Interviewer: The target is a dinitrogenase iron-molybdenum cofactor biosynthesis protein from the Parcubacteria group: MKVCVTSSGPDLNSLVDLRFGRCLYFIFVDSEDEDKIDVVPNKGIEAARGAGIQSAQTVIDQGAEAVISGNMGPNSFMVLTSSRIKIFQTLPGLTVKEAIEAFRNNNLPEITQPVGPGFGAKFGRGGHGGRGKGFGLRRRGR

The starting binder is a nanobody: QVQLQESGGGLVQAGGSLRLSCAASGSDFDIIKMGWYRQAPGKQREFVAISIAGILIYAGSVKGRFTISRDNAKNTVYLQMNSLEPEDTAVYYCNVRTEEGDYWGQGTQVTVSA

Structure prediction before any mutation:
Amino acid sequence: MKVCVTSSGPDLNSLVDLRFGRCLYFIFVDSEDEDKIDVVPNKGIEAARGAGIQSAQTVIDQGAEAVISGNMGPNSFMVLTSSRIKIFQTLPGLTVKEAIEAFRNNNLPEITQPVGPGFGAKFGRGGHGGRGKGFGLRRRGR
Amino acid sequence: QVQLQESGGGLVQAGGSLRLSCAASGSDFDIIKMGWYRQAPGKQREFVAISIAGILIYAGSVKGRFTISRDNAKNTVYLQMNSLEPEDTAVYYCNVRTEEGDYWGQGTQVTVSA
């Protein structure tokens, strides 16, 4: 199975990028052969509009059967699902390789509707700035 | 700041077992992710096992042989390594991620002899 992960960098040790349409890189991996990777910088990041559709087309053109990402607008969602590409929600803080292994272990939820910026707020400890309740909720660090 | 104290590395024969532990201490902090990574000579660092949001994720090369566990009350992560093979020889690093960033231990050598 060919899987796309949205990434903040060009390798498997890079952190996942939670943004689908404006991620920095698309990384394509065969879920059964980690040596088969393709790295595609996201040219759509500079688009004034239509980044999500352009990004979805890139994923389709590369032949991915699944996408691991975070925030996804309705246009990207519809284009991907119309092409029968399954979409999975990553956990914030994973590297690309960790997200792929979570996917293999069935630890990532499938996205069945578009995901806005608030998604994942229940996904763990508190959030940054008090908005992400499950993530990074301060206790005392300073 | 977070300080990490690793223990449990050493030399073991193939087929043997080791248990690594890593305790996080220092200023008050909320830990998002804890886990183990390893780096063999001449290779890039790779994850071994992580605990995040109550979920345990293993690298395929160790699944079934290694078990990670986490004690959130003590901010400690453990790695039970069974059925060790020479290919598991590496420096093992503890990693903790907080809202403030990633923290790494200094590493502990695990050497598996044939």
């Amino acid at each position: 199975m060919k899987v796309c992960v949205t990434s903040s960098g060009p390798d498997l040790n890079s952190l996942v990028d939670l943004r689908f349409g404006r991620c920095l890189y698309f990384i394509f991996v065969d879920s059964e052969d980690e040596d088969k990777i393709d790295v595609v910088p996201n040219k759509g990041i500079e688009a004034a509009r239509g980044a999500g559709i352009q990004s979805a087309q890139t994923v389709i053109d590369q032949g991915a059967e699944a996408v691991i990402s975070g925030n996804m607008g309705p246009n990207s969602f519809m284009v991907l699902t119309s092409s029968r590409i399954k979409i999975f929600q990553t956990l914030p803080g994973l590297t690309v390789k960790e997200a792929i292994e979570a996917f293999r272990n069935n630890n990532l939820p499938e996205i069945t509707q578009p995901v806005g910026p608030g998604f994942g707020a229940k996904f763990g400890r508190g959030g940054h700035g008090g908005r992400g309740k499950g993530f990074g909720l301060r206790r005392r660090g300073r | 700041q977070v300080q990490l104290q690793e223990s449990g590395g050493g030399l073991v024969q193939a087929g043997g077992s080791l248990r690594l532990s890593c305790a996080a201490s220092g200023s008050d902090f909320d830990i998002i992710k804890m886990g183990w990574y390893r780096q063999a000579p001449g290779k890039q660092r790779e994850f071994v096992a992580i605990s995040i949001a109550g979920i345990l994720i293993y690298a395929g090369s160790v699944k079934g042989r290694f078990t990670i566990s986490r004690d959130n009350a003590k901010n400690t992560v453990y790695l039970q390594m069974n059925s060790l093979e020479p290919e598991d020889t590496a420096v093992y690093y503890c990693n903790v991620r907080t809202e403030e960033g990633d923290y790494w231990g200094q590493g502990t050598q695990v050497t598996v002899s044939a």

How does it sit?

Designer: Numbering runs sequentially along each chain, without an antibody scheme. In CDR1, Lys33 forms a salt bridge with target Glu98 and hydrogen-bonds to target Gly93's backbone. In CDR2, Ile50 rests on target Glu98, Ile52 on Leu91 and Leu94, Ile55 on Asn107, and Ile57 on Leu94, Glu101 and Ala102. Arg97 of CDR3 meets target Leu15.

From the framework, Phe47 covers the target's helical Lys97, Glu98 and Glu101, while Tyr37 and Lys63 hydrogen-bond to target Glu98 and Asn105, respectively. These structures and all the binding effects, however plausible, are computed rather than measured.

Interviewer: Is this binder improved by I50N/I52V/R97D?

Designer: It appears not; predicted binding worsens. No reliable pose emerges. The swaps alter side chains that touched target Glu98, Leu91, Leu94 and Leu15, and none can be blamed alone.

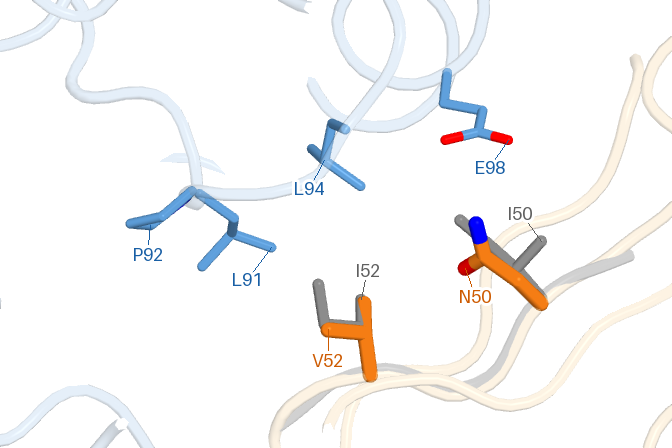
I52V and I50N overlaid on the earlier pose, with old side chains gray, new ones orange, and target Leu91, Pro92, Leu94 and Glu98 blue. The close-ups each come from a single predicted structure, whose polar contacts are dashed; the text counts only contacts that most of the models share.

Interviewer: Tell me if I50T/I52V/L56N compromises binding.

Designer: It doesn't; it strengthens predicted binding, and this becomes the template for further swaps. Thr50 gives up target Glu98, Val52 trades target Leu94 for Pro92, and position 56 still only grazes target Asn107. The pose shifts, bringing binder Ile32 onto Pro92 and Ile55 onto Leu91, while Phe47 leaves target Lys97. Smaller side chains may let the binder settle against this hydrophobic loop.

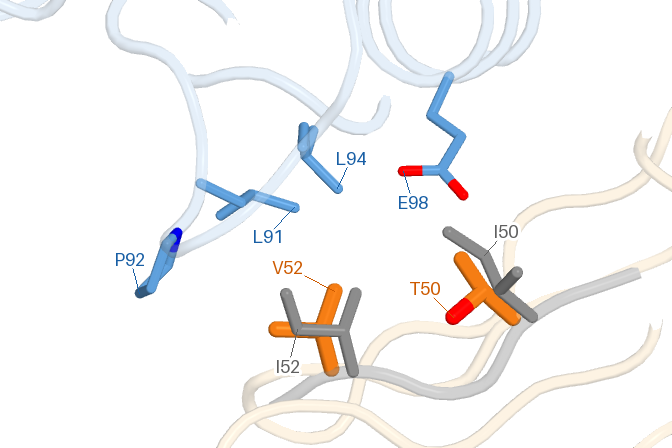
I52V and I50T beside target Leu91, Pro92, Leu94 and Glu98.

Interviewer: Is K33R deleterious to binding of the target?

Designer: Yes, severely so in the prediction, which finds no dependable pose. Arginine keeps the charge, but its broader tip may not fit where lysine links target Gly93 and Glu98.

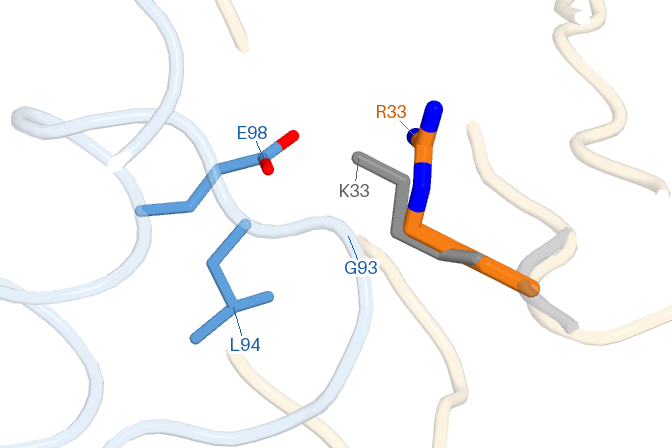
K33R overlaid on the earlier pose, with target Gly93, Leu94 and Glu98.

Interviewer: Does K33T/V52M/R97T weaken binding?

Designer: Yes, predicted binding falls sharply, and the pose is uncertain. Threonine seems too short to replace either Lys33 or Arg97, which both hydrogen-bond to target Gly93 in the template, and it cannot form the salt bridge. Met52 may contribute too.

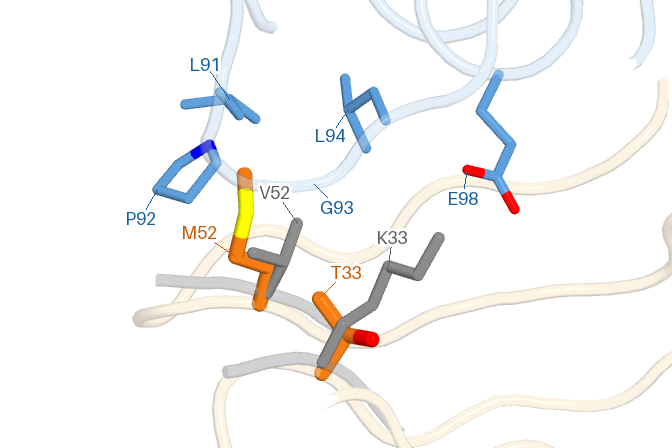
V52M and K33T overlaid on the earlier pose, with target Leu91, Pro92, Gly93 and Glu98.

Interviewer: Is the binder improved by A53Q?

Designer: It appears so, and the swap joins the template. Ala53 in CDR2 had no lasting contact, whereas glutamine reaches target Pro92. Its longer chain probably adds useful packing against the proline ring.

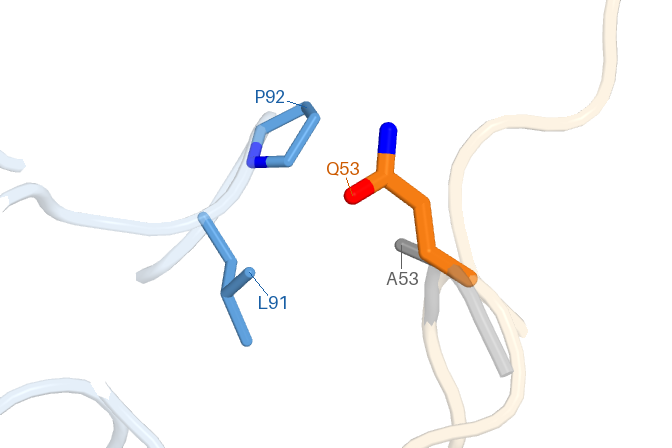
A53Q beside target Leu91 and Pro92.

Interviewer: Tell me if I55L/Y58G compromises binding.

Designer: Yes, modelled binding is badly compromised. Leu55 keeps target Leu91 and Asn107, and Gly58 gains a backbone hydrogen bond to target Asn105. But binder Ile32 and Gln53 both leave Pro92, and Lys63 loses its bond to Asn105. Those losses apparently outweigh the gain.

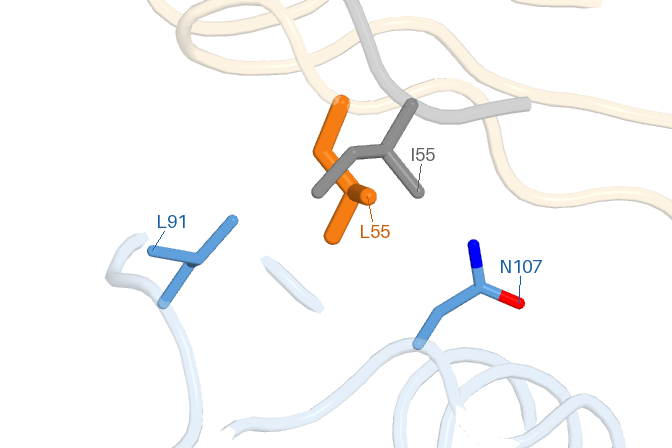
I55L beside target Leu91 and Asn107.

Interviewer: Is I32L/T50S/V52T deleterious?

Designer: Yes, strongly, by prediction, with no convincing pose. Ile32 and Val52 both lay against target Pro92, so reshaping one and making the other polar may spoil that packing. Ser50's share is unknown.

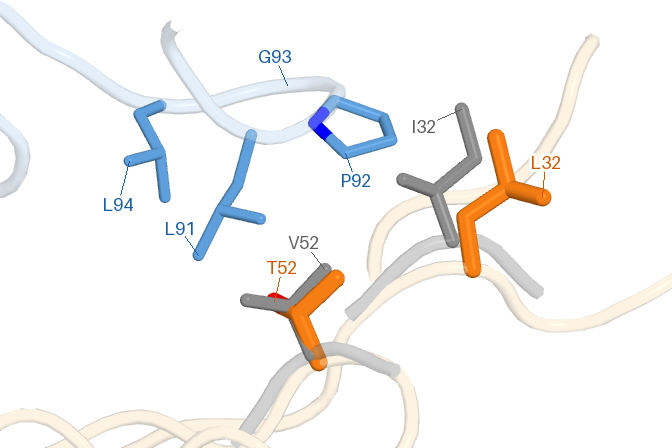
V52T and I32L overlaid on the earlier pose, with target Leu91 through Leu94.

Interviewer: Does I57F weaken binding?

Designer: Yes, it is predicted to weaken it greatly, leaving the placement unresolved. Ile57 nestles among target Leu94, Glu101 and Ala102, where a rigid aromatic ring is probably too bulky.

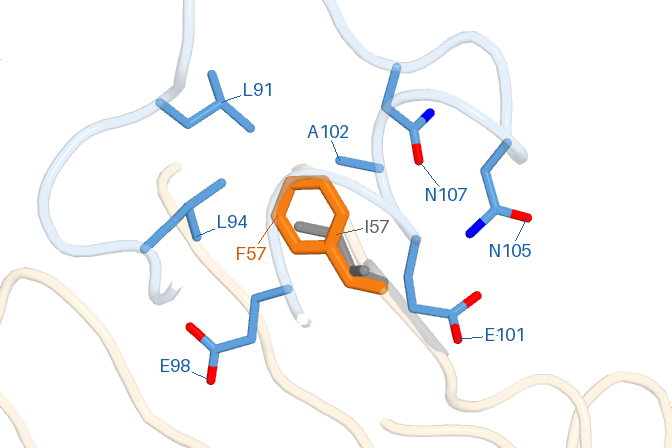
I57F overlaid on the earlier pose, with target residues including Leu94, Glu101 and Ala102.

Interviewer: Is the binder improved by I32V/T50E/R97Y?

Designer: It appears not; computed binding is far worse, without a trustworthy pose. Valine offers target Pro92 less surface, tyrosine may not reproduce Arg97's bond to target Gly93, and Glu50 could repel target Glu98. The trial doesn't separate these possibilities.

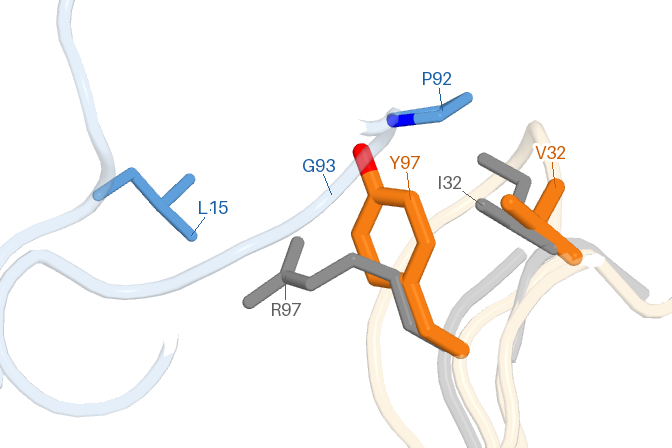
R97Y and I32V overlaid on the earlier pose, with target Leu15, Pro92 and Gly93.

Interviewer: Tell me if I32W/Q53R/N56D compromises binding.

Designer: Yes, predicted binding suffers heavily, and no clear pose remains. Ile32 and Gln53 both touched target Pro92, so enlarging them together may crowd it. Asp56 also adds a charge at the interface's edge.

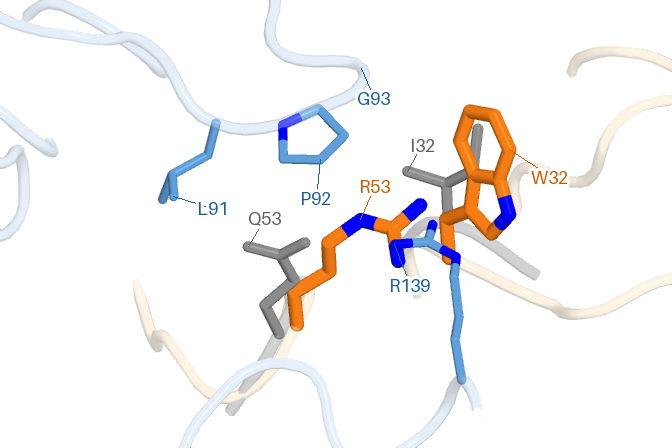
Q53R and I32W overlaid on the earlier pose, with target Leu91, Pro92, Gly93 and Arg139.

Interviewer: Is K33R/A59R deleterious?

Designer: Yes, the prediction is much worse, and the binder can't be placed reliably. Ala59 only brushed target Glu101. K33R was already damaging alone, and the second arginine doesn't rescue it.

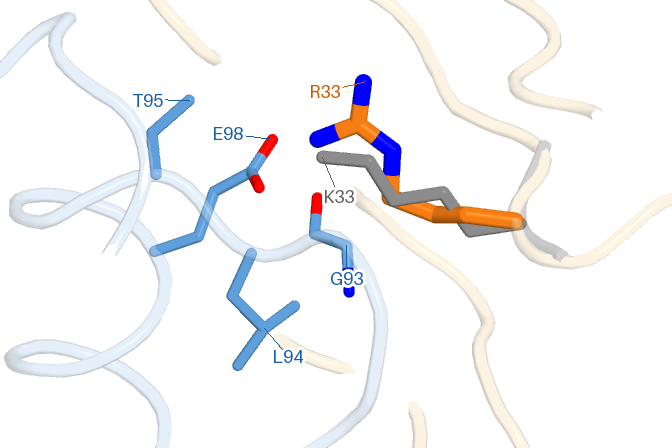
K33R overlaid on the earlier pose, with target Gly93, Leu94, Thr95 and Glu98.

Interviewer: Does D28I/Q53A/E100Y weaken binding?

Designer: Yes, it is expected to. Binder positions 28 and 100 make no stable contact before or after. Returning to Ala53 gives up packing against target Pro92, the likeliest cause given the earlier gain from A53Q alone.

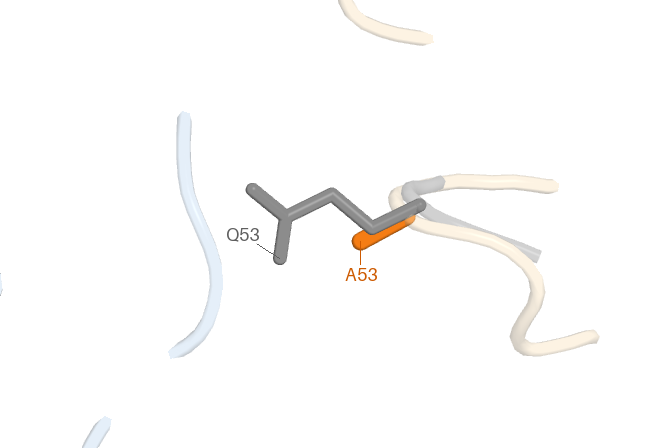
Q53A, with the old binder overlaid on the new pose and no target residue near enough to draw.

Interviewer: Is the binder improved by I32V/I55L/R97K?

Designer: It appears not; predicted binding worsens greatly, and the pose is in doubt. Each swap is conservative, but together they alter the partners of target Pro92, Leu91 and Gly93. Shape and reach seem to matter beyond chemical class.

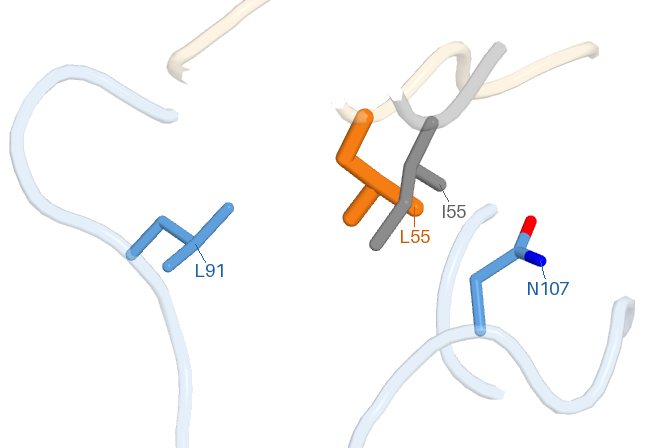
I55L with target Leu91 and Asn107.

Interviewer: Tell me if I55L/A59S compromises binding.

Designer: Yes, modelled binding drops steeply. Leu55 retains its target partners and Ser59 just skims target Glu101, yet binder Ile32 and Gln53 again lose Pro92. That repetition suggests leucine's different branching disturbs the fit, although I55L is never tried alone.

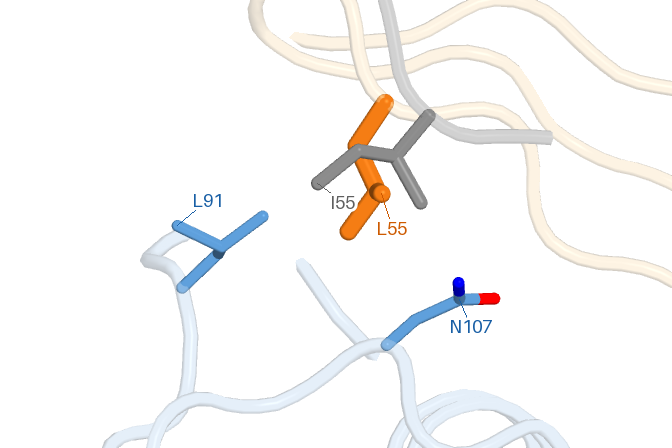
I55L next to target Leu91 and Asn107.

Interviewer: Is D28V/Y58M deleterious?

Designer: No; it is predicted to be advantageous, and both swaps enter the template. Tyr58 hardly met the target, while Met58 makes a backbone hydrogen bond to target Asn105, and binder Gly60 gains one to Glu101. Gly58 also bonded to Asn105 in a much poorer design, so that bond is no guarantee. Val28 makes no steady contact, but may still contribute.

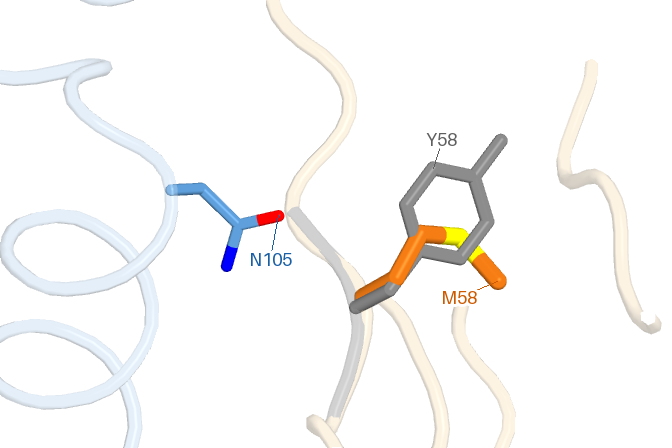
Y58M beside target Asn105, with the old binder overlaid on the new pose.

Interviewer: Does G101N weaken binding?

Designer: No, predicted binding looks unaffected, and the template stays as it is. Neither glycine nor asparagine at this CDR3 position holds a contact with the target.

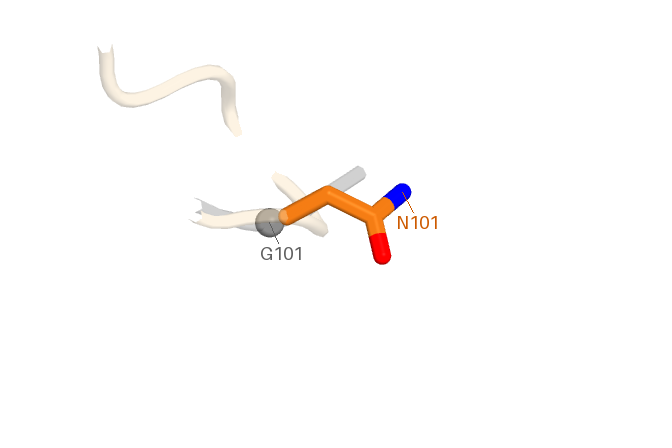
G101N, with the old binder overlaid on the new pose and no target residue near enough to draw.

Interviewer: Is the binder improved by V52R/N56Y?

Designer: It appears not; computed binding is much worse. Arg52 keeps target Leu91 and Pro92, adds Leu94 and hydrogen-bonds to Pro92's backbone, while Tyr56 merely grazes target Asn107. But binder Ile32 and Gln53 lose Pro92, and Lys33 no longer packs against Gly93. The long arginine may gain its contacts by displacing its neighbours.

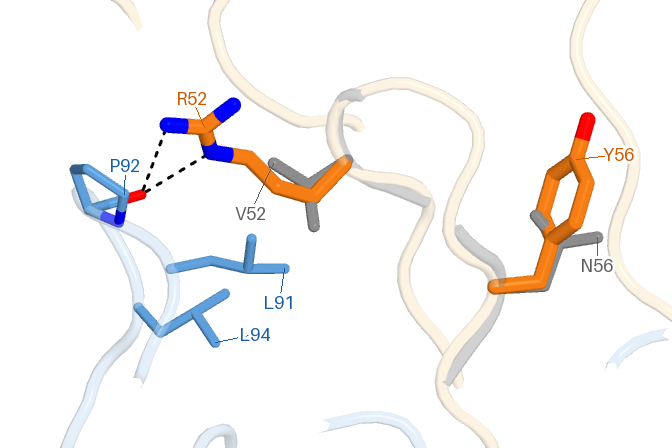
V52R and N56Y with target Leu91, Pro92 and Leu94, the old binder overlaid on the new pose.

Interviewer: Which design comes out best?

Designer: The one carrying D28V/I50T/I52V/A53Q/L56N/Y58M: QVQLQESGGGLVQAGGSLRLSCAASGSVFDIIKMGWYRQAPGKQREFVATSVQGINIMAGSVKGRFTISRDNAKNTVYLQMNSLEPEDTAVYYCNVRTEEGDYWGQGTQVTVSA

It is predicted to bind far better than the start, with moderate confidence in the modelled interface.

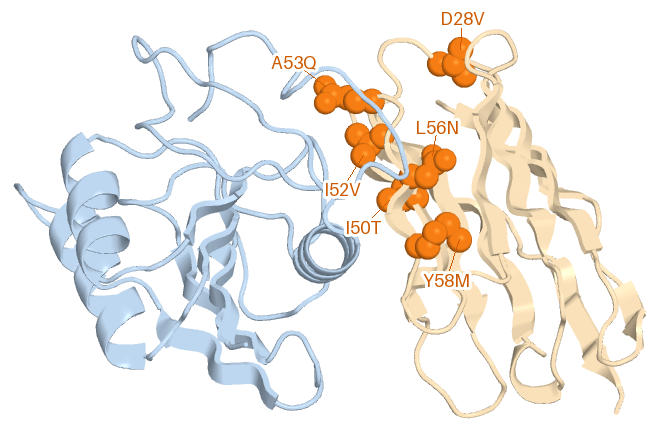
The whole final complex, with the target pale blue, the binder pale orange and side chains that differ from the start as orange spheres.

Interviewer: What does this target want from a binder?

Designer: The predictions favor a close fit around the target loop from Leu91 to Leu94. The binder supplies it with the branched hydrophobic side chains of Ile32, Val52 and Ile55, plus Gln53 reaching Pro92. Lys33 ties that loop's backbone to target Glu98, and Arg97 engages target Gly93 and Leu15.

Along the target helix, they favor keeping the binder's compact Ile57 and aromatic Phe47, with hydrogen bonds from Tyr37, Lys63 and the backbone at Met58 and Gly60. A small threonine suits binder position 50.

They argue most directly against arginine at binder position 33 and phenylalanine at 57. Combined swaps also caution against leucine at 55, long side chains at 52, and replacing Ile32 or Arg97. A new contact is a poor trade when it costs the packing around target Pro92.